Scientist: The target is a Marinilabiliaceae protein annotated as polyketide cyclase / dehydrase and lipid transport, possibly one domain of it: MTRFESEIKDVNQPASAIYQVLSNFDNFDHLLPEDKISNWQSFGDSCRFEVVGLGQFGLKIVNKDADKMVKYTADGSVPFNFFLWVQLKEIDSSTTKIKVTLDADLNPMLKMVASGPLKKFVGLLAEAIASHTY

The starting binder is a nanobody, numbered sequentially along its chain: QVQLQESGGGLVQAGGSLRLSCAASGSISSLAVIGWYRQAPGKLRELVAAITNDGDILYADSVKGRFTISRDNAKNTVYLQMNSLKAEDTAVYYCNALKRIFFFYRDYWGQGTQVTVSS

Where do they meet?

Colleague: At a mostly hydrophobic site formed by the target's helical stretch from P108 to L124, strand residues such as V51 and L54, and nearby loops. The structures and binding changes here all come from computation, not measurement.

Scientist: Take F103R in the binder's CDR3. The phenylalanine rests against target P117, K120, F121 and L124.

Colleague: The modelled interface deteriorates sharply, and no reliable pose emerges. A charged side chain probably suits that largely nonpolar patch poorly.

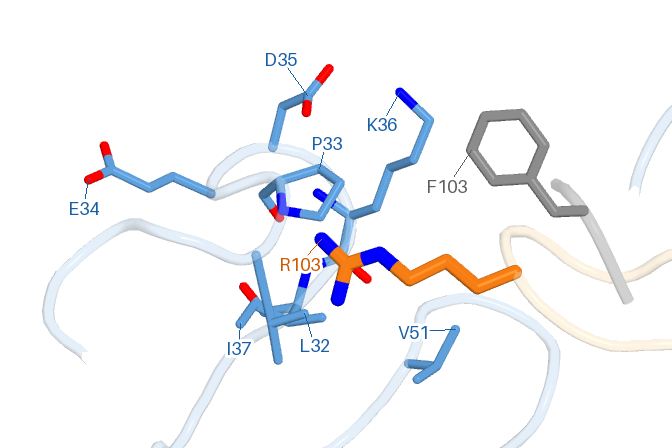
F103R laid onto the earlier design's pose near target P33, E34 and K36, with the old side chain gray, the new one orange and target residues blue. In every panel, a dashed line is a polar contact in that particular model; only those that persist from model to model count as bonds in the text.

Scientist: What about F103Y there, with R106S, where the arginine only grazes target G53 and L54?

Colleague: The modelled interface holds steady, so the start remains the working design. Tyrosine keeps the same partners, presumably because it keeps the ring, and serine still brushes target L54.

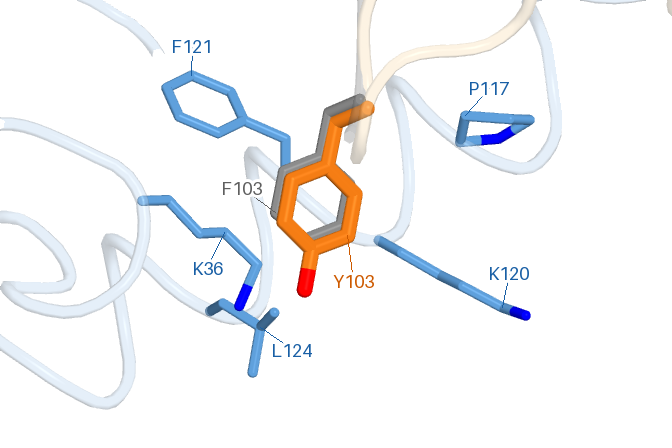
F103Y with target P117, K120, F121 and L124.

Scientist: Consider L58P in CDR2 with F102A in CDR3. L58 touches target M112, and F102 meets target K36, V51 and V52.

Colleague: This mutant's modelled interface deteriorates badly, leaving no trustworthy pose. Proline might distort the binder's strand, but the two mutations can't be separated here.

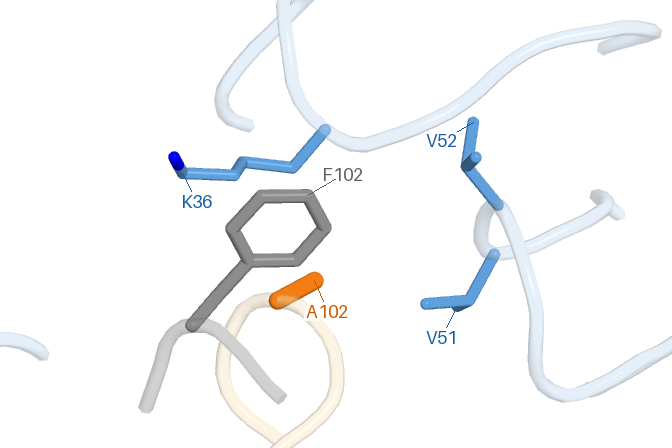
F102A with target K36, V51 and V52.

Scientist: And F102G alone, removing that same ring?

Colleague: The modelled interface improves, making this the working design. Glycine scarcely reaches target E34 and K36, but the binder's F103 backbone now hydrogen-bonds to E34, and its F104 trades target F80 and F121 for E34. Binder A32 also meets target V113. Less bulk and more flexibility may let the loop settle differently.

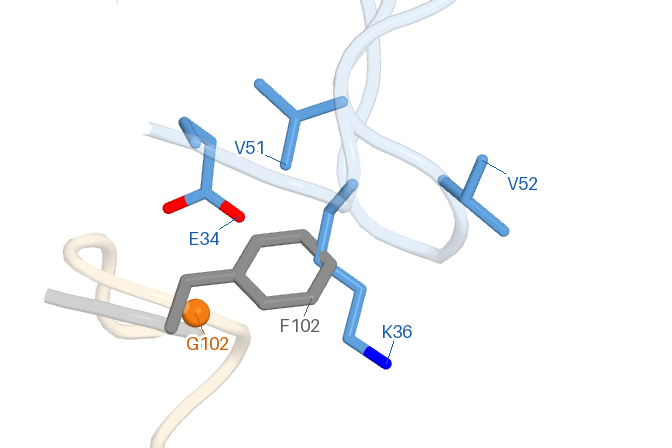
F102G with target E34, K36, V51 and V52.

Scientist: How about D56R in CDR2, with L98Y and D107P in CDR3? D56 skims target M112, L98 lies against target M109 and L110, and D107 has no lasting contact.

Colleague: Together they improve the modelled interface, and all are carried forward. R56 hydrogen-bonds to the target's M112 backbone. Y98 retains the leucine's partners and adds a hydrogen bond to target N107, while P107 finds no stable partner. The new bonds may explain the gain, though no mutation can be credited alone.

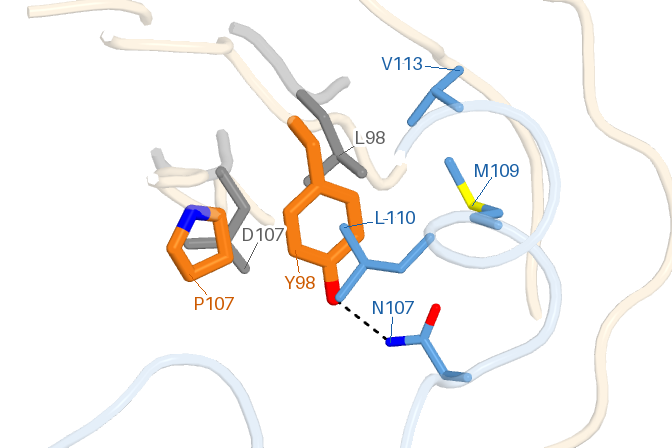
L98Y and D107P with target N107, M109, L110 and V113.

Scientist: Binder F104 now sits against target E34, F49, V51 and F57. What does F104Y do?

Colleague: The modelled interface deteriorates severely. The ring shifts to target L54, F57 and P79, binder I101 loses target K36 and G53, and the backbone bond to target E34 disappears. The hydroxyl seems to fit this mostly nonpolar spot poorly, displacing the loop.

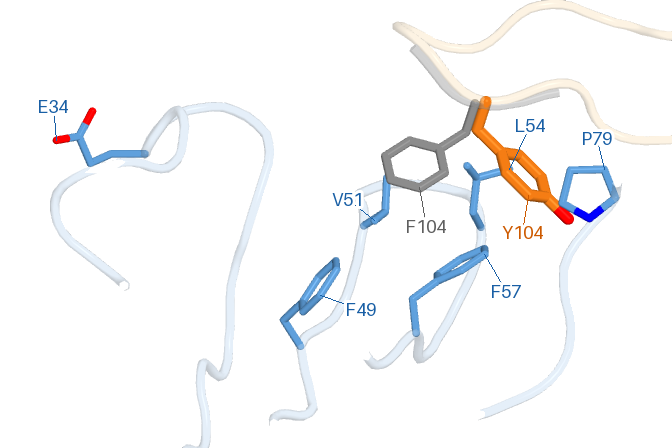
F104Y with target E34, F49, V51, L54, F57 and P79.

Scientist: Suppose we pair R56G with F103N. R56 bonds to the target's M112 backbone, while F103 has its helical patch and backbone bond to target E34.

Colleague: The modelled interface deteriorates, and the working design stays. G56 loses the bond. N103 gains hydrogen bonds to target E34 and the P33 backbone, but keeps only F121 from the patch. The new bonds apparently don't repay the combined losses.

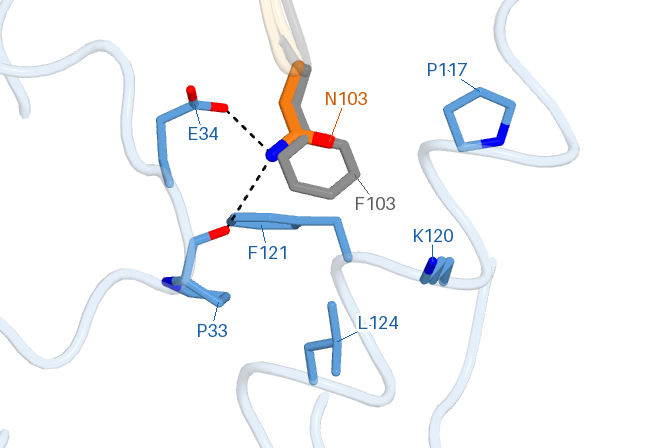
F103N with target P33, E34, P117, K120, F121 and L124.

Scientist: What of L58E with G102A? The leucine contacts target M112, and the glycine lightly brushes target E34 and K36.

Colleague: The modelled interface is essentially unchanged, so neither is kept. E58 still reaches target M112 and A102 touches target E34, though the backbone bond to E34 and binder Y105's packing against target V113 are lost. Alanine's tolerance here makes proline the likelier culprit in the L58P, F102A mutant.

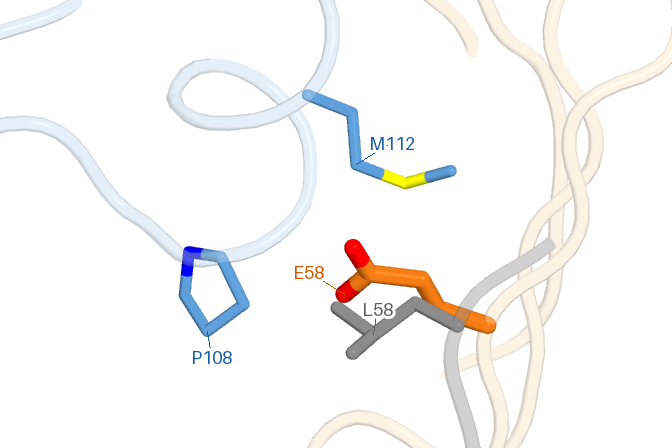
L58E with target P108 and M112.

Scientist: In CDR1, I34 and G35 both just graze target M109. What happens with I34V and G35F?

Colleague: The modelled interface deteriorates heavily. V34 has no lasting contact. F35 meets target N107 and M109, but the binder's framework residues Y37 and L47 lose M109, and L47 also loses target P108. The ring probably takes the methionine's space.

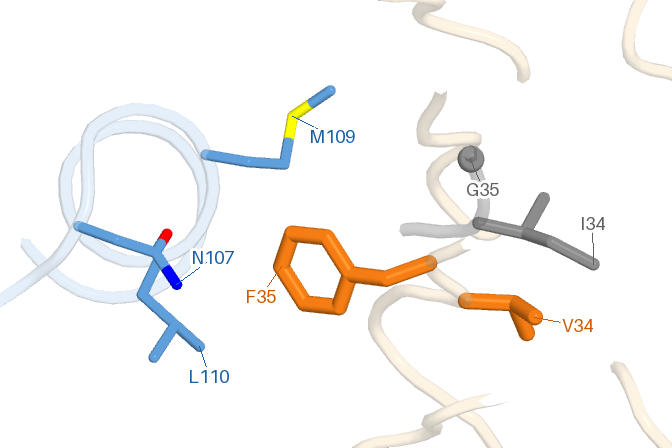
G35F and I34V with target N107, M109 and L110.

Scientist: Take A97S and Y105F in CDR3. A97 skims target M109. Y105 lies against target L110, V113 and A114, hydrogen-bonding to the V113 backbone.

Colleague: With this pair the modelled interface improves, giving a new working design. S97 still only skims target M109. F105 gives up the bond but adds target P79, and binder F103 gains target P33. A plain ring may suit these nonpolar neighbours better, although serine could contribute.

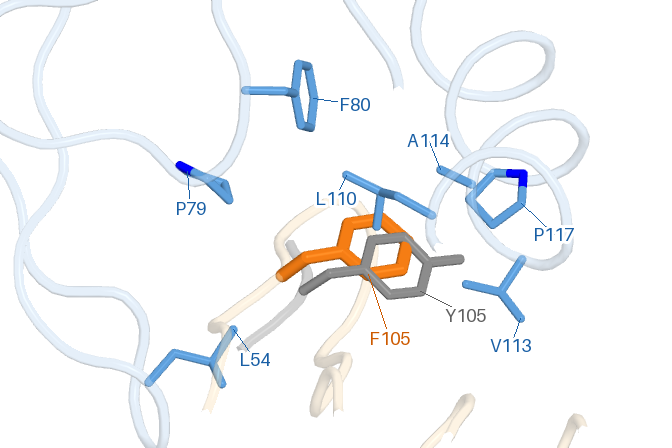
Y105F with target P79, L110, V113 and A114.

Scientist: And F103L, F104A and R106L together? F103 spans target P33 and the helical patch, and F104 meets target E34, F49, V51 and F57. R106 contacts target L54 and bonds to its backbone.

Colleague: The modelled interface deteriorates greatly. L103 keeps only target P117 and F121, A104 touches just target L54, and L106 cannot make the arginine's bond. Binder K99 and I101 lose contacts too. The smaller side chains probably leave the site underfilled.

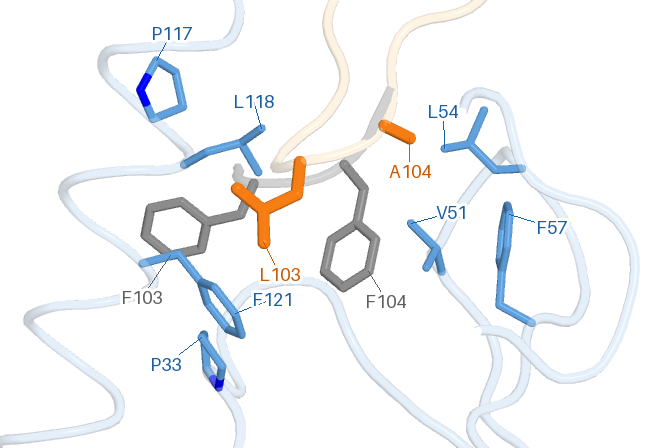
F103L and F104A with target P33, V51, L54, F57, P117 and F121.

Scientist: What about V33R, N96T and G102R? V33 in CDR1 touches target M109 and V113, N96 in CDR3 touches M109, and G102 grazes target E34 and P117.

Colleague: The deterioration in the modelled interface is large, with no dependable pose. Arginine beside the target's nonpolar helix is a plausible cause, but any of these mutations could be responsible.

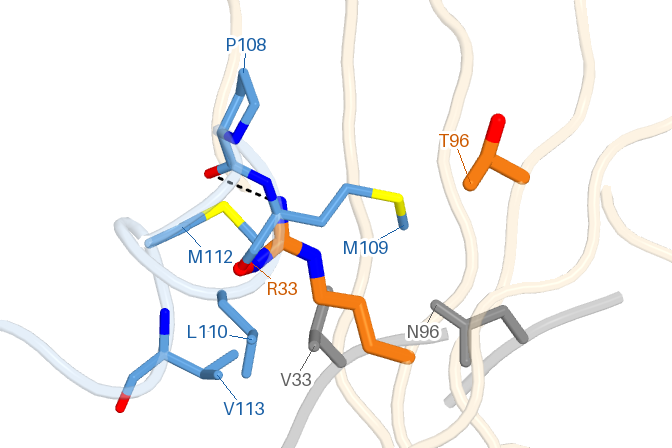
V33R and N96T with target P108, M109, L110, M112 and V113.

Scientist: How does G35I fare alone, replacing the glycine that skims target M109?

Colleague: The modelled interface deteriorates steeply. I35 contacts the methionine, as binder L58 now does, but binder V33, N96 and Y98 lose it. As with phenylalanine, added bulk seems to push the methionine out of its pocket.

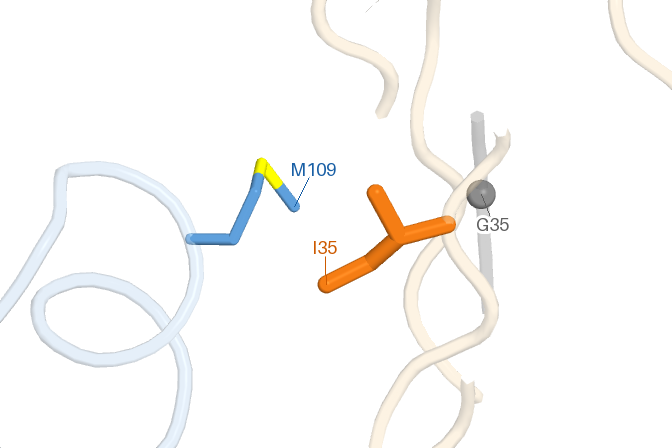
G35I with target M109.

Scientist: And F103Y alone, where the ring now covers target P33, P117, K120, F121 and L124?

Colleague: The modelled interface hardly changes, and phenylalanine stays. Tyrosine loses target P33 but keeps the rest, including the backbone bond to target E34. There appears to be room for a hydroxyl here, unlike at binder position 104.

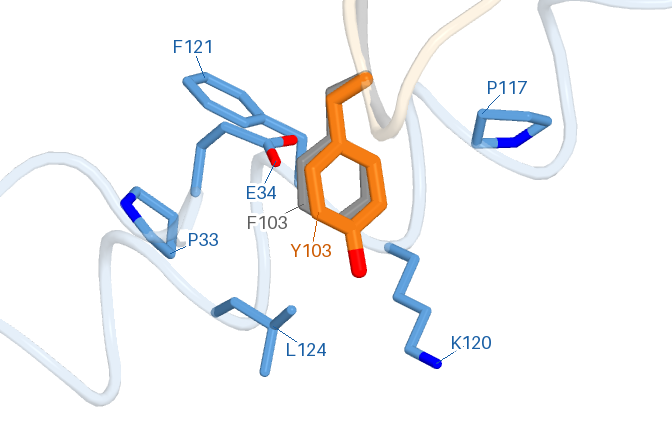
F103Y with target P33, E34, P117, K120, F121 and L124.

Scientist: Consider F103L, F104M and F105Y. These rings respectively cover the target's P117 patch, its strands around V51, and P79 with L110, V113 and A114.

Colleague: This mutant's modelled interface deteriorates drastically. L103 holds only target P117 and F121, and M104 shifts to target L54, F57 and P79. Y105 regains its bond to target V113 but loses P79, and binder R106 loses its bond to target L54. Earlier working designs carried Y105, so the lost rings are likelier causes.

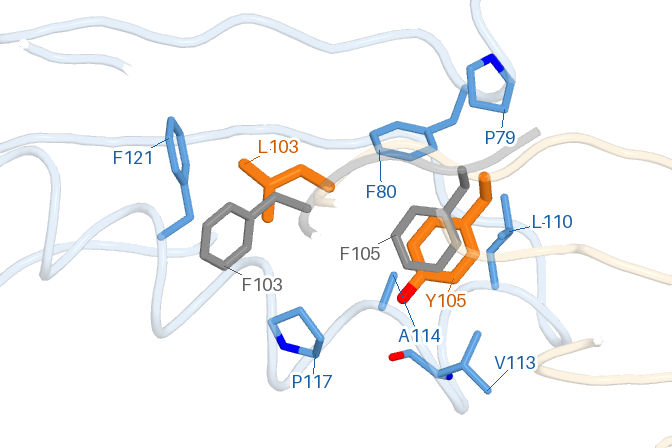
F105Y and F103L with target P79, L110, V113, A114, P117 and F121.

Scientist: What about T52S in CDR2, with F105V and P107L? T52 touches target M112 and V113, F105 has those same partners from P79 to A114, and P107 now meets target P79.

Colleague: The modelled interface deteriorates by a wide margin. S52 only brushes target M112, V105 loses target V113 and A114, and L107 has no stable contact. Thinner coverage of the helix may be responsible, though the effects can't be separated.

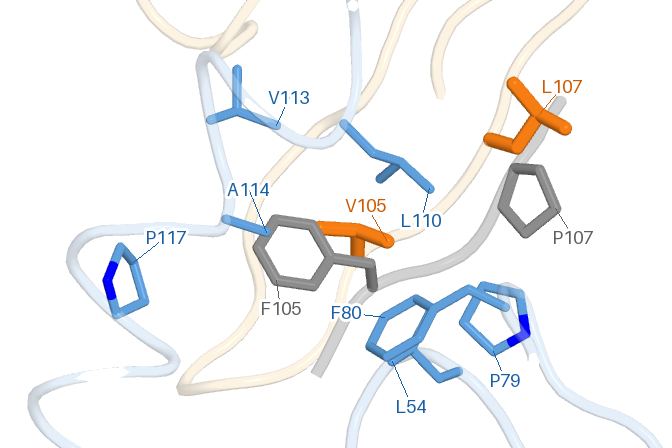
F105V and P107L with target P79, L110, V113 and A114.

Scientist: And A32V in CDR1, with R100K and I101V in CDR3? A32 touches target V113, R100 touches target P117, and I101 meets target K36, V51, G53 and L54.

Colleague: The modelled interface stays about level, so none is kept. V32 and K100 retain their partners, V101 loses only target G53, and binder F103 loses target P33. These conservative swaps presumably preserve enough shape and charge.

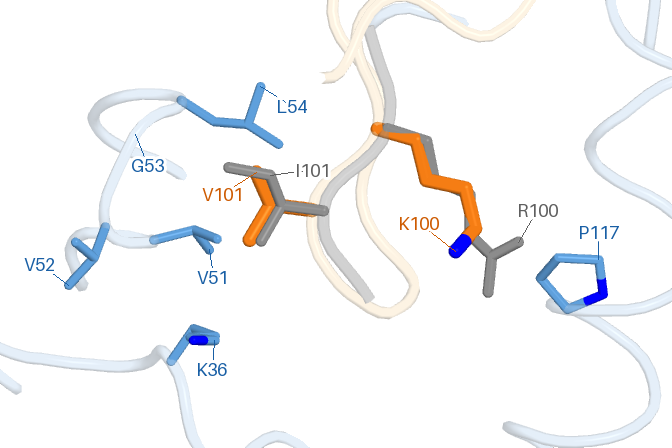
I101V and R100K with target K36, V51, G53, L54 and P117.

Scientist: Which design is best overall?

Colleague: The one carrying D56R, A97S, L98Y, F102G, Y105F and D107P. Its modelled interface is confidently predicted and improves greatly on the start: QVQLQESGGGLVQAGGSLRLSCAASGSISSLAVIGWYRQAPGKLRELVAAITNDGRILYADSVKGRFTISRDNAKNTVYLQMNSLKAEDTAVYYCNSYKRIGFFFRPYWGQGTQVTVSS

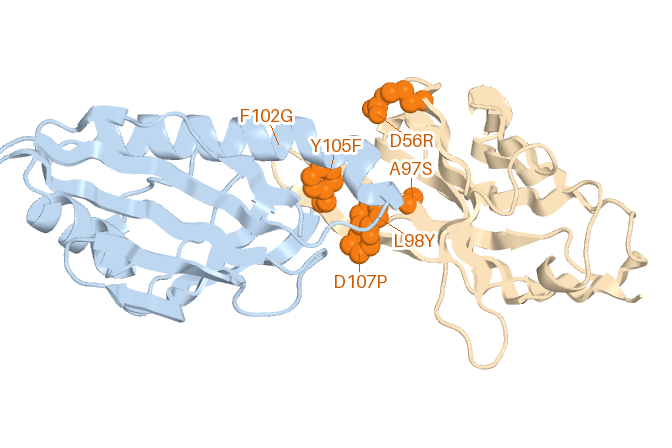
The whole final complex, target pale blue and binder pale orange, with side chains that differ from the start as orange spheres.

Scientist: So what does this target want from a binder?

Colleague: The predictions favor an aromatic run in CDR3: phenylalanine or tyrosine at 103 over target P117 to L124, phenylalanine at 104 against the target's strands, and a ring at 105, probably phenylalanine, between target P79 and the helix. A small residue at 102, such as glycine, seems to help seat them.

They also favor glycine at binder 35, leaving room for target M109 among binder V33, Y37, L47, N96 and Y98. Hydrogen bonds from binder R56, Y98 and R106 accompany that packing, though their separate value is unknown.

What they disfavor is bulk at 35, arginine at 103 and tyrosine at 104. Combinations that strip rings from positions 103 to 105 also fare poorly, even when new hydrogen bonds form.